# Editing a minibinder against an ArsR-type helix-turn-helix protein

The surface this binder covers runs from a helical face of the target to a neighbouring pair of strands and the loop between them, mixing small hydrophobic side chains with polar and charged ones. The target is an HTH arsR-type domain-containing protein from Gemmatimonadota, and the binder is a 66-residue minibinder.

Target sequence: MPNTHLVRAIEPAALARAADIIKLLGHAERLKIVEVLENNAATVTEIQDALDLPQAIVSQHLAKMRGCDIVAARRDGNHVYYRIVEPKVHHILNCIRHCDT

Starting binder: SYIELFDAEVLSEDENVPEAIREVARKMREGGDREEARRLLEEYAKSDDPQIRKNAEEYLALLDAQ

All structures and binding effects here are model predictions, not experimental findings. Each mutant is made from, and compared with, the parent sequence, meaning the best design so far. Edits always refer to binder residues.

## 1. What does E4→Q do?

Binder E4, in the opening loop, only grazes target Q60, A63 and K64. Predicted affinity is about unchanged, and the parent sequence stays. Q4 makes no lasting contact, and binder L5 loses its packing on target Q60. The negative charge appears to contribute little in this design.

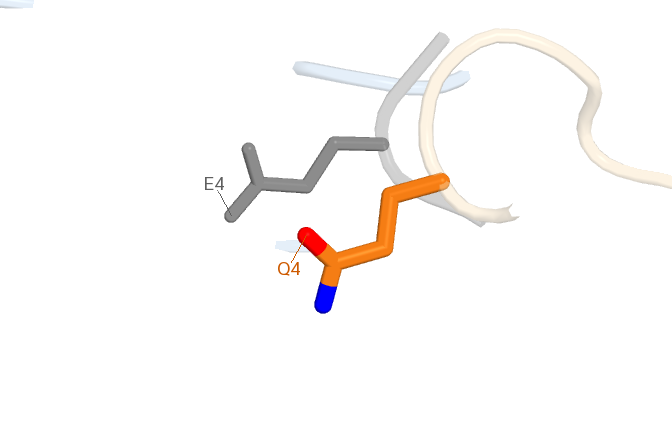
E4→Q, with no target residue near enough to draw; close-ups show the old side chain in gray, the new one in orange and target residues in blue. These views use one predicted model apiece and draw its polar contacts as dashes; the text follows the consensus of the predictions, so the two can differ.

## 2. What follows from E15→S + L62→Q?

Binder E15, in a loop, rests against target N78 and forms a backbone-to-backbone hydrogen bond with it. Binder L62, in helix 4, packs on target A56, I57 and Q60. The modelled interface holds roughly level, and neither edit is kept.

S15 preserves the N78 contacts and adds a hydrogen bond to that residue's backbone. Q62 still lies against A56 and I57 and hydrogen-bonds to Q60, but binder D14 loses its bond to the target V80 backbone. Gains and losses may cancel.

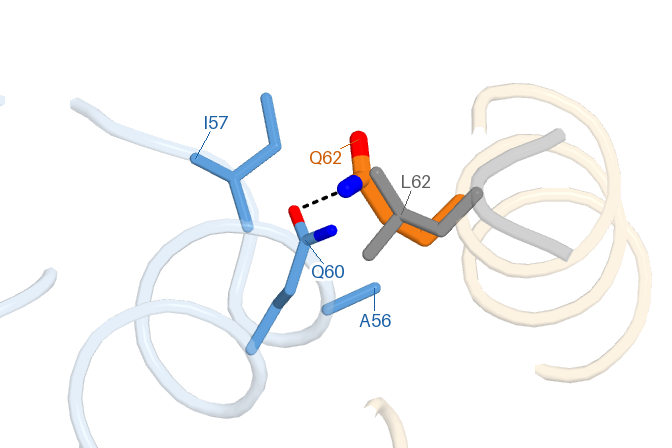
L62→Q beside target A56, I57 and Q60.

## 3. How does F6→M + V17→I fare?

Both are loop residues: binder F6 has no persistent contact, and V17 just brushes target Q55. Predicted affinity increases, and this mutant becomes the parent sequence.

I17 packs on target V44 and Q55, while M6 lightly touches A63. Isoleucine's extra carbon plausibly improves hydrophobic contact, though either edit could be responsible. The gain comes despite binder L5, N16 and Y59 losing contacts with target Q60, Q55 and S59, respectively.

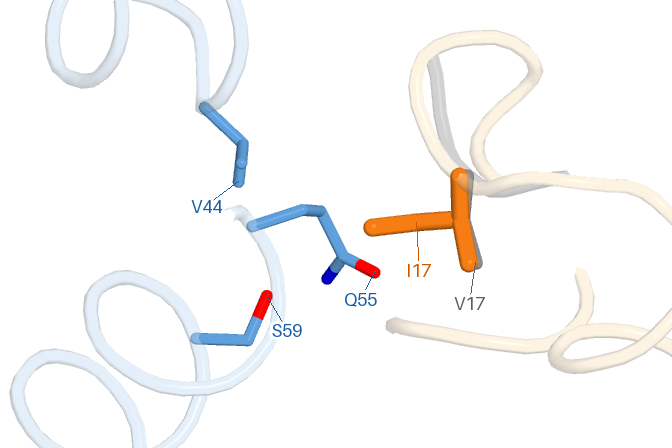
V17→I with target V44, Q55 and S59.

## 4. What happens with E15→L + Y59→Q?

Binder E15 holds target N78 through its backbone, and binder Y59, in helix 4, packs on target Q55 and A56 and hydrogen-bonds to Q55. The pair is predicted to destabilize the complex greatly and is dropped. No reliable binding arrangement emerges. Glutamine may be a poor substitute for the broad aromatic ring, or leucine may suit the polar loop badly.

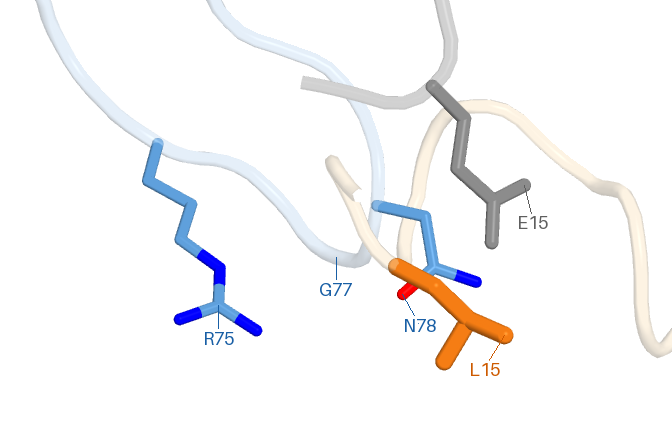
E15→L overlaid on the parent's pose, near target R75, G77 and N78.

## 5. What is the effect of N16→I + L62→F?

Binder N16, in a loop, lies against target T43 and hydrogen-bonds to T45 and H79; binder L62 packs on target A56 and Q60. Predicted affinity decreases sharply, so the parent sequence stands. The binder's placement becomes uncertain. A branched isoleucine could restrict the loop, and phenylalanine could crowd the target helix, but the two effects are not separated.

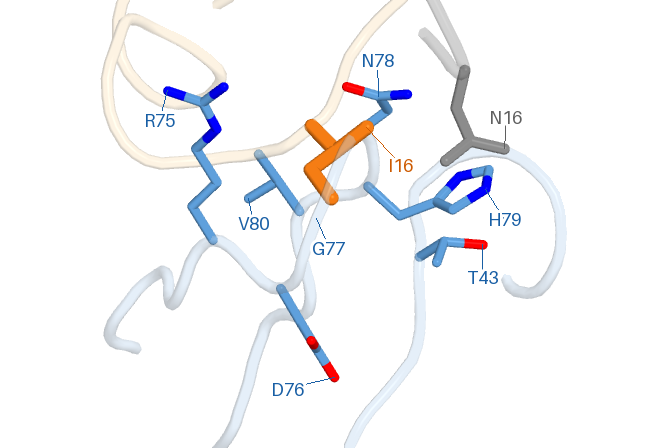
N16→I superposed on the parent's pose, with target T43 and the stretch from R75 to V80.

## 6. Where does Y2→L + L11→F lead?

Binder Y2, near the chain's start, has no stable contact, and L11, in helix 1, only skims target S59. The modelled interface deteriorates severely, and both edits are discarded. With no trustworthy pose to inspect, one possibility is that a rigid ring fits poorly at position 11, although the edit at position 2 may also matter.

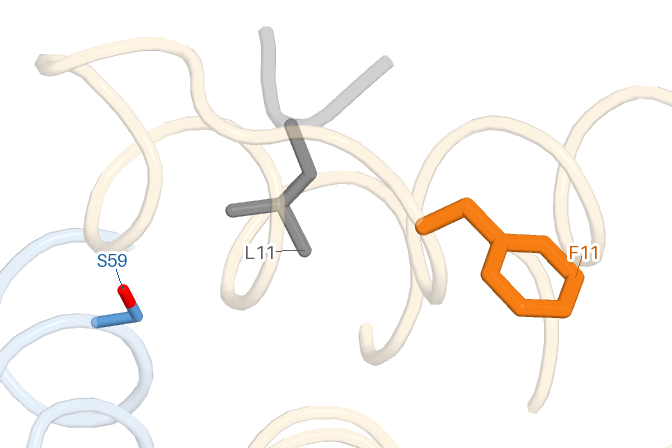
L11→F placed on the parent's pose, next to target S59.

## 7. What does N55→E change?

Binder N55, in helix 4, hydrogen-bonds to target Q55. Predicted affinity falls steeply, and the edit is rejected. The model cannot dock this mutant with confidence. Glutamate reaches one carbon farther than asparagine, which may spoil the geometry of a close polar contact.

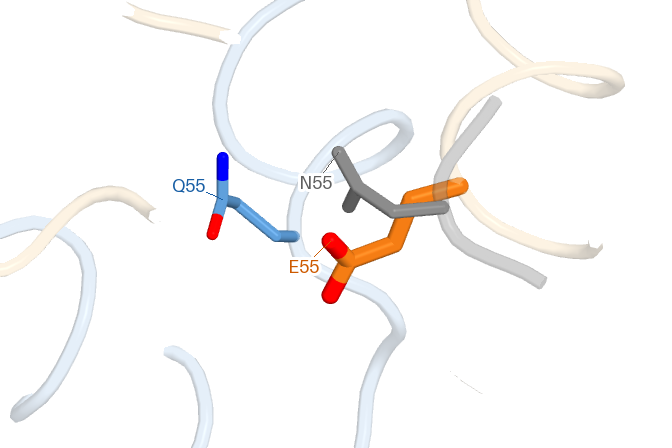
Binder N55→E beside target Q55.

## 8. How does the complex respond to D7→E + I17→L?

Binder D7, in the opening loop, packs on target A63 and forms a salt bridge with R66. Binder I17 sits against target V44 and Q55. These edits are predicted to destabilize the complex strongly and are not carried forward.

No dependable pose remains. Both swaps preserve chemical character, so the longer acid or the shifted branch point may be enough to upset the fit.

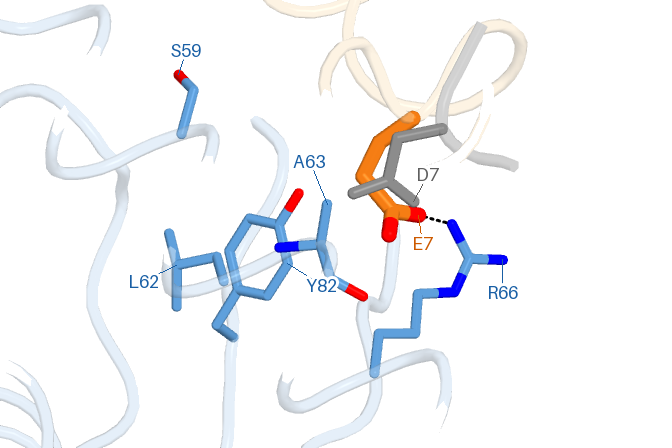
D7→E among target S59, L62, A63, R66 and Y82.

## 9. What comes of D14→L?

Binder D14, in the loop after helix 1, packs on target V80 and hydrogen-bonds to its backbone. The modelled interface deteriorates drastically, leaving the parent sequence in place. The binding position is no longer well defined. Leucine is similar in shape to aspartate, but its side chain cannot hydrogen-bond, suggesting that this strand needs a polar partner.

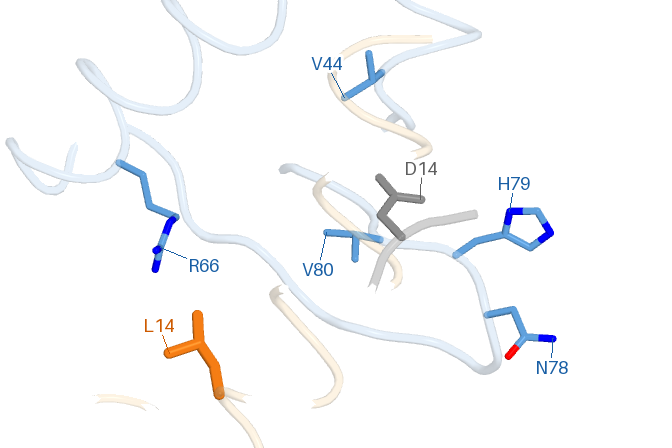
D14→L laid over the parent's pose, with target V44, R66, N78, H79 and V80.

## 10. What does the model make of I3→P?

Binder I3, in the opening loop, makes no sustained contact with the target. The edit is predicted to stabilize the complex and joins the parent sequence. P3 makes no sustained contact either, so its contacts do not explain the gain. Proline restricts backbone rotation and may help position the loop residues that follow it.

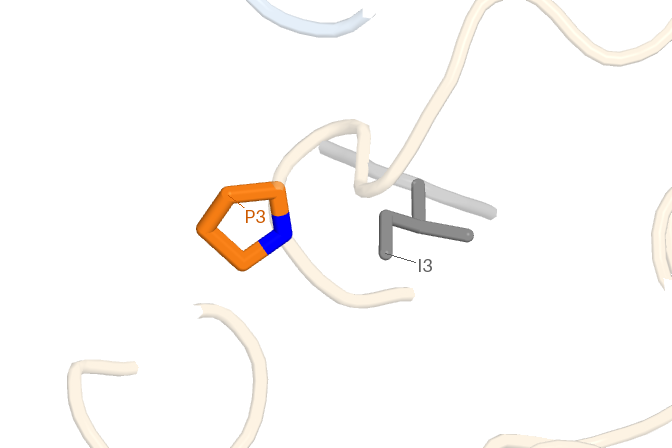
I3→P, with the old binder laid onto the new pose and no target residue close enough to show.

## 11. What happens with E4→Q + L11→K?

Binder E4 now packs on target A63 and hydrogen-bonds through its own backbone to Q60, while binder L11 rests on target S59. Predicted affinity decreases greatly, and neither edit is retained.

The mutant has no convincing docked position. Since E4→Q alone is neutral in mutant 1, suspicion falls on the charged lysine replacing leucine, though the parent sequence has changed since that comparison.

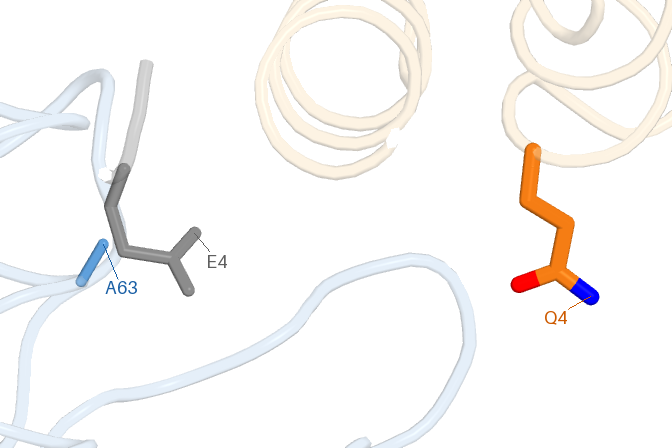
E4→Q overlaid on the parent's pose, beside target A63.

## 12. How does M6→N + N55→H fare?

Binder M6 lightly touches target S59, Q60 and A63, and binder N55 now only grazes target Q55. The modelled interface deteriorates badly, and the pair is set aside. No pose is well supported, and such faint original contacts do little to explain why. Histidine's bulk could matter, as could a change in the opening loop's shape.

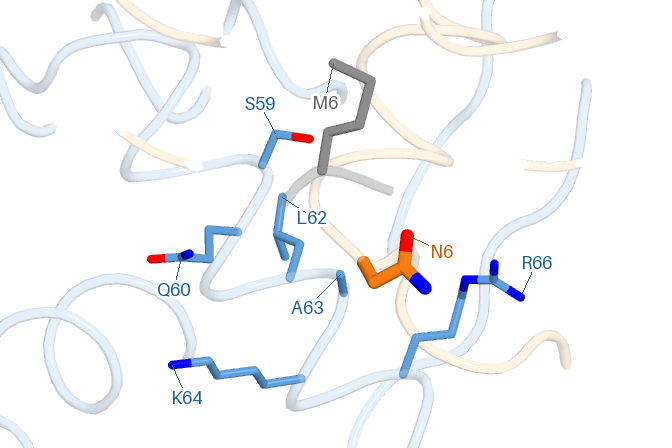
M6→N superposed on the parent's pose, with target S59, Q60, L62, A63, K64 and R66.

## 13. What follows from V10→A + N16→G?

Binder V10, in helix 1, packs on target V80 and Y82, and binder N16 now lies against target H79. Predicted affinity increases, and both edits enter the parent sequence.

A10 keeps both packing partners, G16 brushes target T45, N78 and H79, and binder D7 gains packing on target Y82. Alanine may let the helix settle closer, while glycine may ease the loop's turn. Neither edit is tested alone, so the credit belongs to the pair.

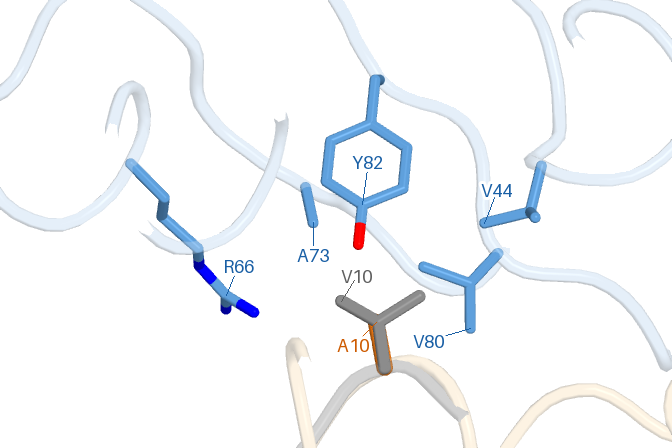
V10→A with target V44, R66, A73, V80 and Y82.

## 14. What is the effect of P3→Y + E15→N?

Binder P3 has no lasting target contact, while E15 packs on target N78 and pairs with its backbone. The mutant is predicted to destabilize the complex severely and is dropped. Its docking is unresolved. Removing proline may undo the benefit seen in mutant 10, and asparagine could also alter the loop facing N78.

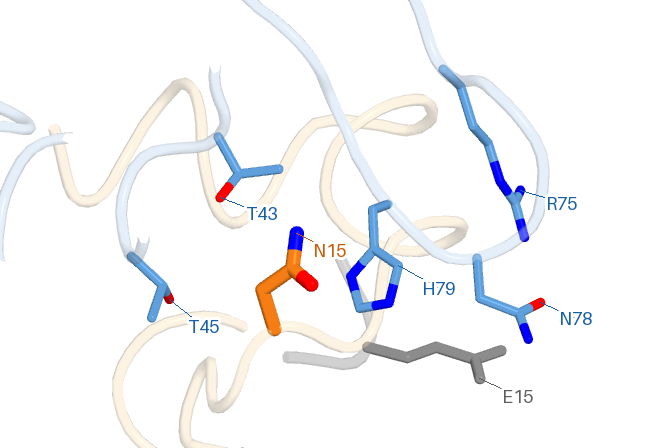
E15→N placed on the parent's pose, near target T43, T45, R75, N78 and H79.

## 15. Where does M6→Y + E9→I lead?

Binder M6 skims target S59, Q60 and A63, and E9, in helix 1, forms a salt bridge with target R66. Predicted affinity drops sharply, so the parent sequence is kept. The model finds no secure placement. Isoleucine cannot pair with arginine's charge, which is a plausible cause, but tyrosine's bulk may contribute too.

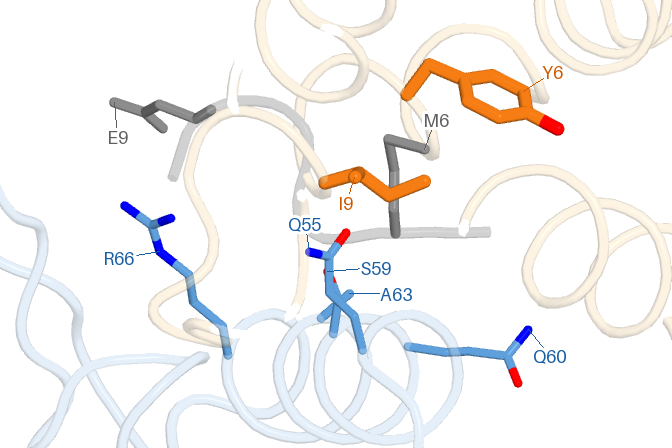
M6→Y + E9→I overlaid on the parent's pose, with target Q55, S59, Q60, A63 and R66.

## 16. What does L62→S do?

Binder L62 packs on target A56 and Q60. Predicted affinity decreases, and leucine stays. S62 hydrogen-bonds to Q60 but gives up the packing. Glutamine in mutant 2 makes a bond to the same residue while still reaching A56, so serine is probably too short to cover this patch.

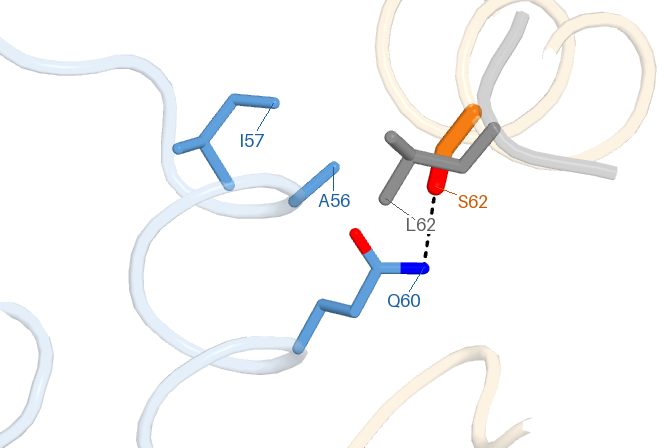
L62→S facing target A56, I57 and Q60.

## 17. What comes of E4→V + D14→L?

Binder E4 rests on target A63, with its backbone bonded to Q60. Binder D14 now packs on target H79 and V80, hydrogen-bonding to H79 and to the V80 backbone. The modelled interface deteriorates greatly, and both edits are rejected.

No credible pose results. D14→L alone has a similar effect in mutant 9, so it may suffice here, leaving valine's role unknown.

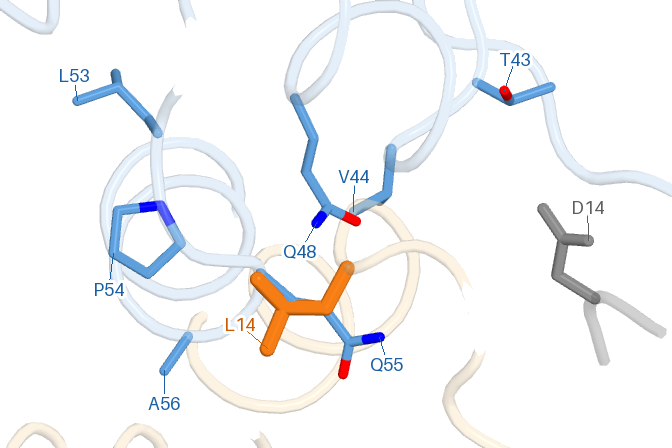
D14→L laid over the parent's pose, with target T43, V44, Q48 and L53 through A56.

## 18. How does the complex respond to L11→Y?

Binder L11 packs against target S59. The edit is predicted to destabilize the complex heavily and is not adopted. The binder cannot be placed reliably. This single edit, together with the paired phenylalanine and lysine mutants, suggests that the position suits a compact aliphatic side chain better than a ring or a long charged one.

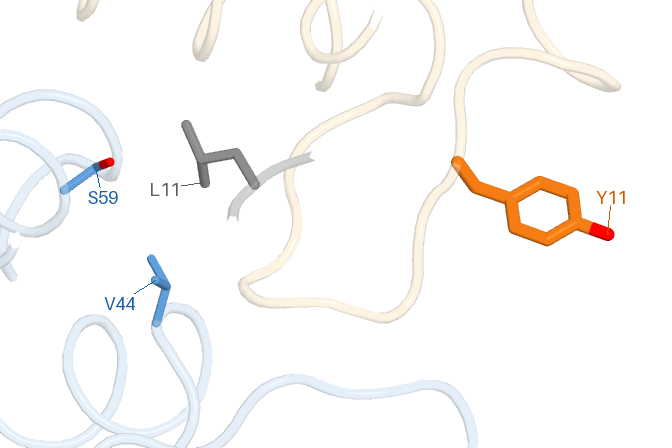
L11→Y superposed on the parent's pose, beside target V44 and S59.

## 19. What does N55→D + E58→S change?

Binder N55 grazes target Q55. Binder E58, also in helix 4, packs on target P54 and hydrogen-bonds to the backbones of Q55 and A56. Predicted affinity is essentially unchanged, and the parent sequence stays.

D55 packs on and hydrogen-bonds to target Q55, S58 keeps only the bond to A56, and binder D7 loses its packing on target Y82. These changes may offset one another. Aspartate's tolerance here suggests that glutamate's problem in mutant 7 is length more than charge.

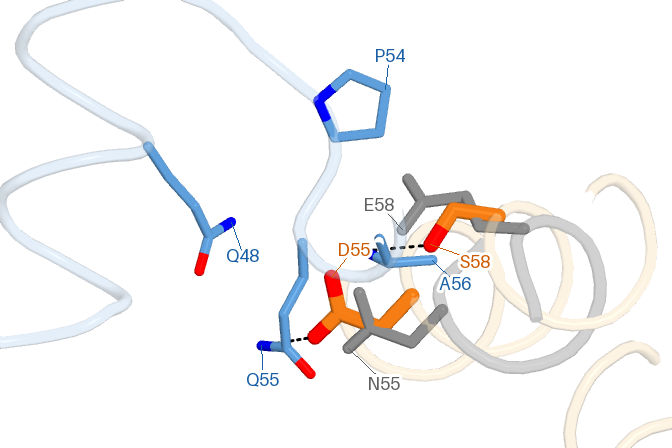
N55→D + E58→S with target Q48, P54, Q55 and A56.

## What does this target want from a binder?

The best design is mutant 13, which carries I3→P + F6→M + V10→A + N16→G + V17→I. Its predicted affinity is far higher than that of the starting binder, and its interface is modelled with confidence.

Final binder: SYPELMDAEALSEDEGIPEAIREVARKMREGGDREEARRLLEEYAKSDDPQIRKNAEEYLALLDAQ

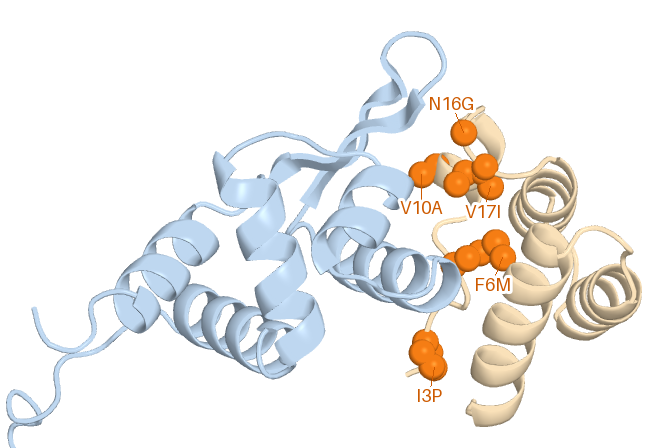
The whole final complex, with the target in pale blue, the binder in pale orange and side chains that differ from the start as orange spheres.

Along the target's strands, the predictions favor aspartate at binder position 14, bonding to target H79 and the V80 backbone, and a backbone at position 15 that pairs with target N78. Small residues at binder positions 10 and 16 are favored as a pair, with alanine resting on target V80 and Y82.

On the helical face, they favor keeping the acids D7 and E9, which both bridge to target R66, though neither is edited alone. Binder L11 covers target S59, and the binder's E4 backbone bonds to target Q60. From helix 4, binder E58 bonds to the backbones of target Q55 and A56, Y59 packs on those same residues, and L62 supplies enough side chain to cover target A56 and Q60. Proline at binder position 3 is favored without steady contact, as is the combination of M6 and I17.

The clearest things to avoid, each shown by a single edit, are leucine at binder position 14, tyrosine at 11, glutamate at 55 and serine at 62. Overall, the models favor close-fitting side chains of modest size that leave the salt bridges and backbone hydrogen bonds intact.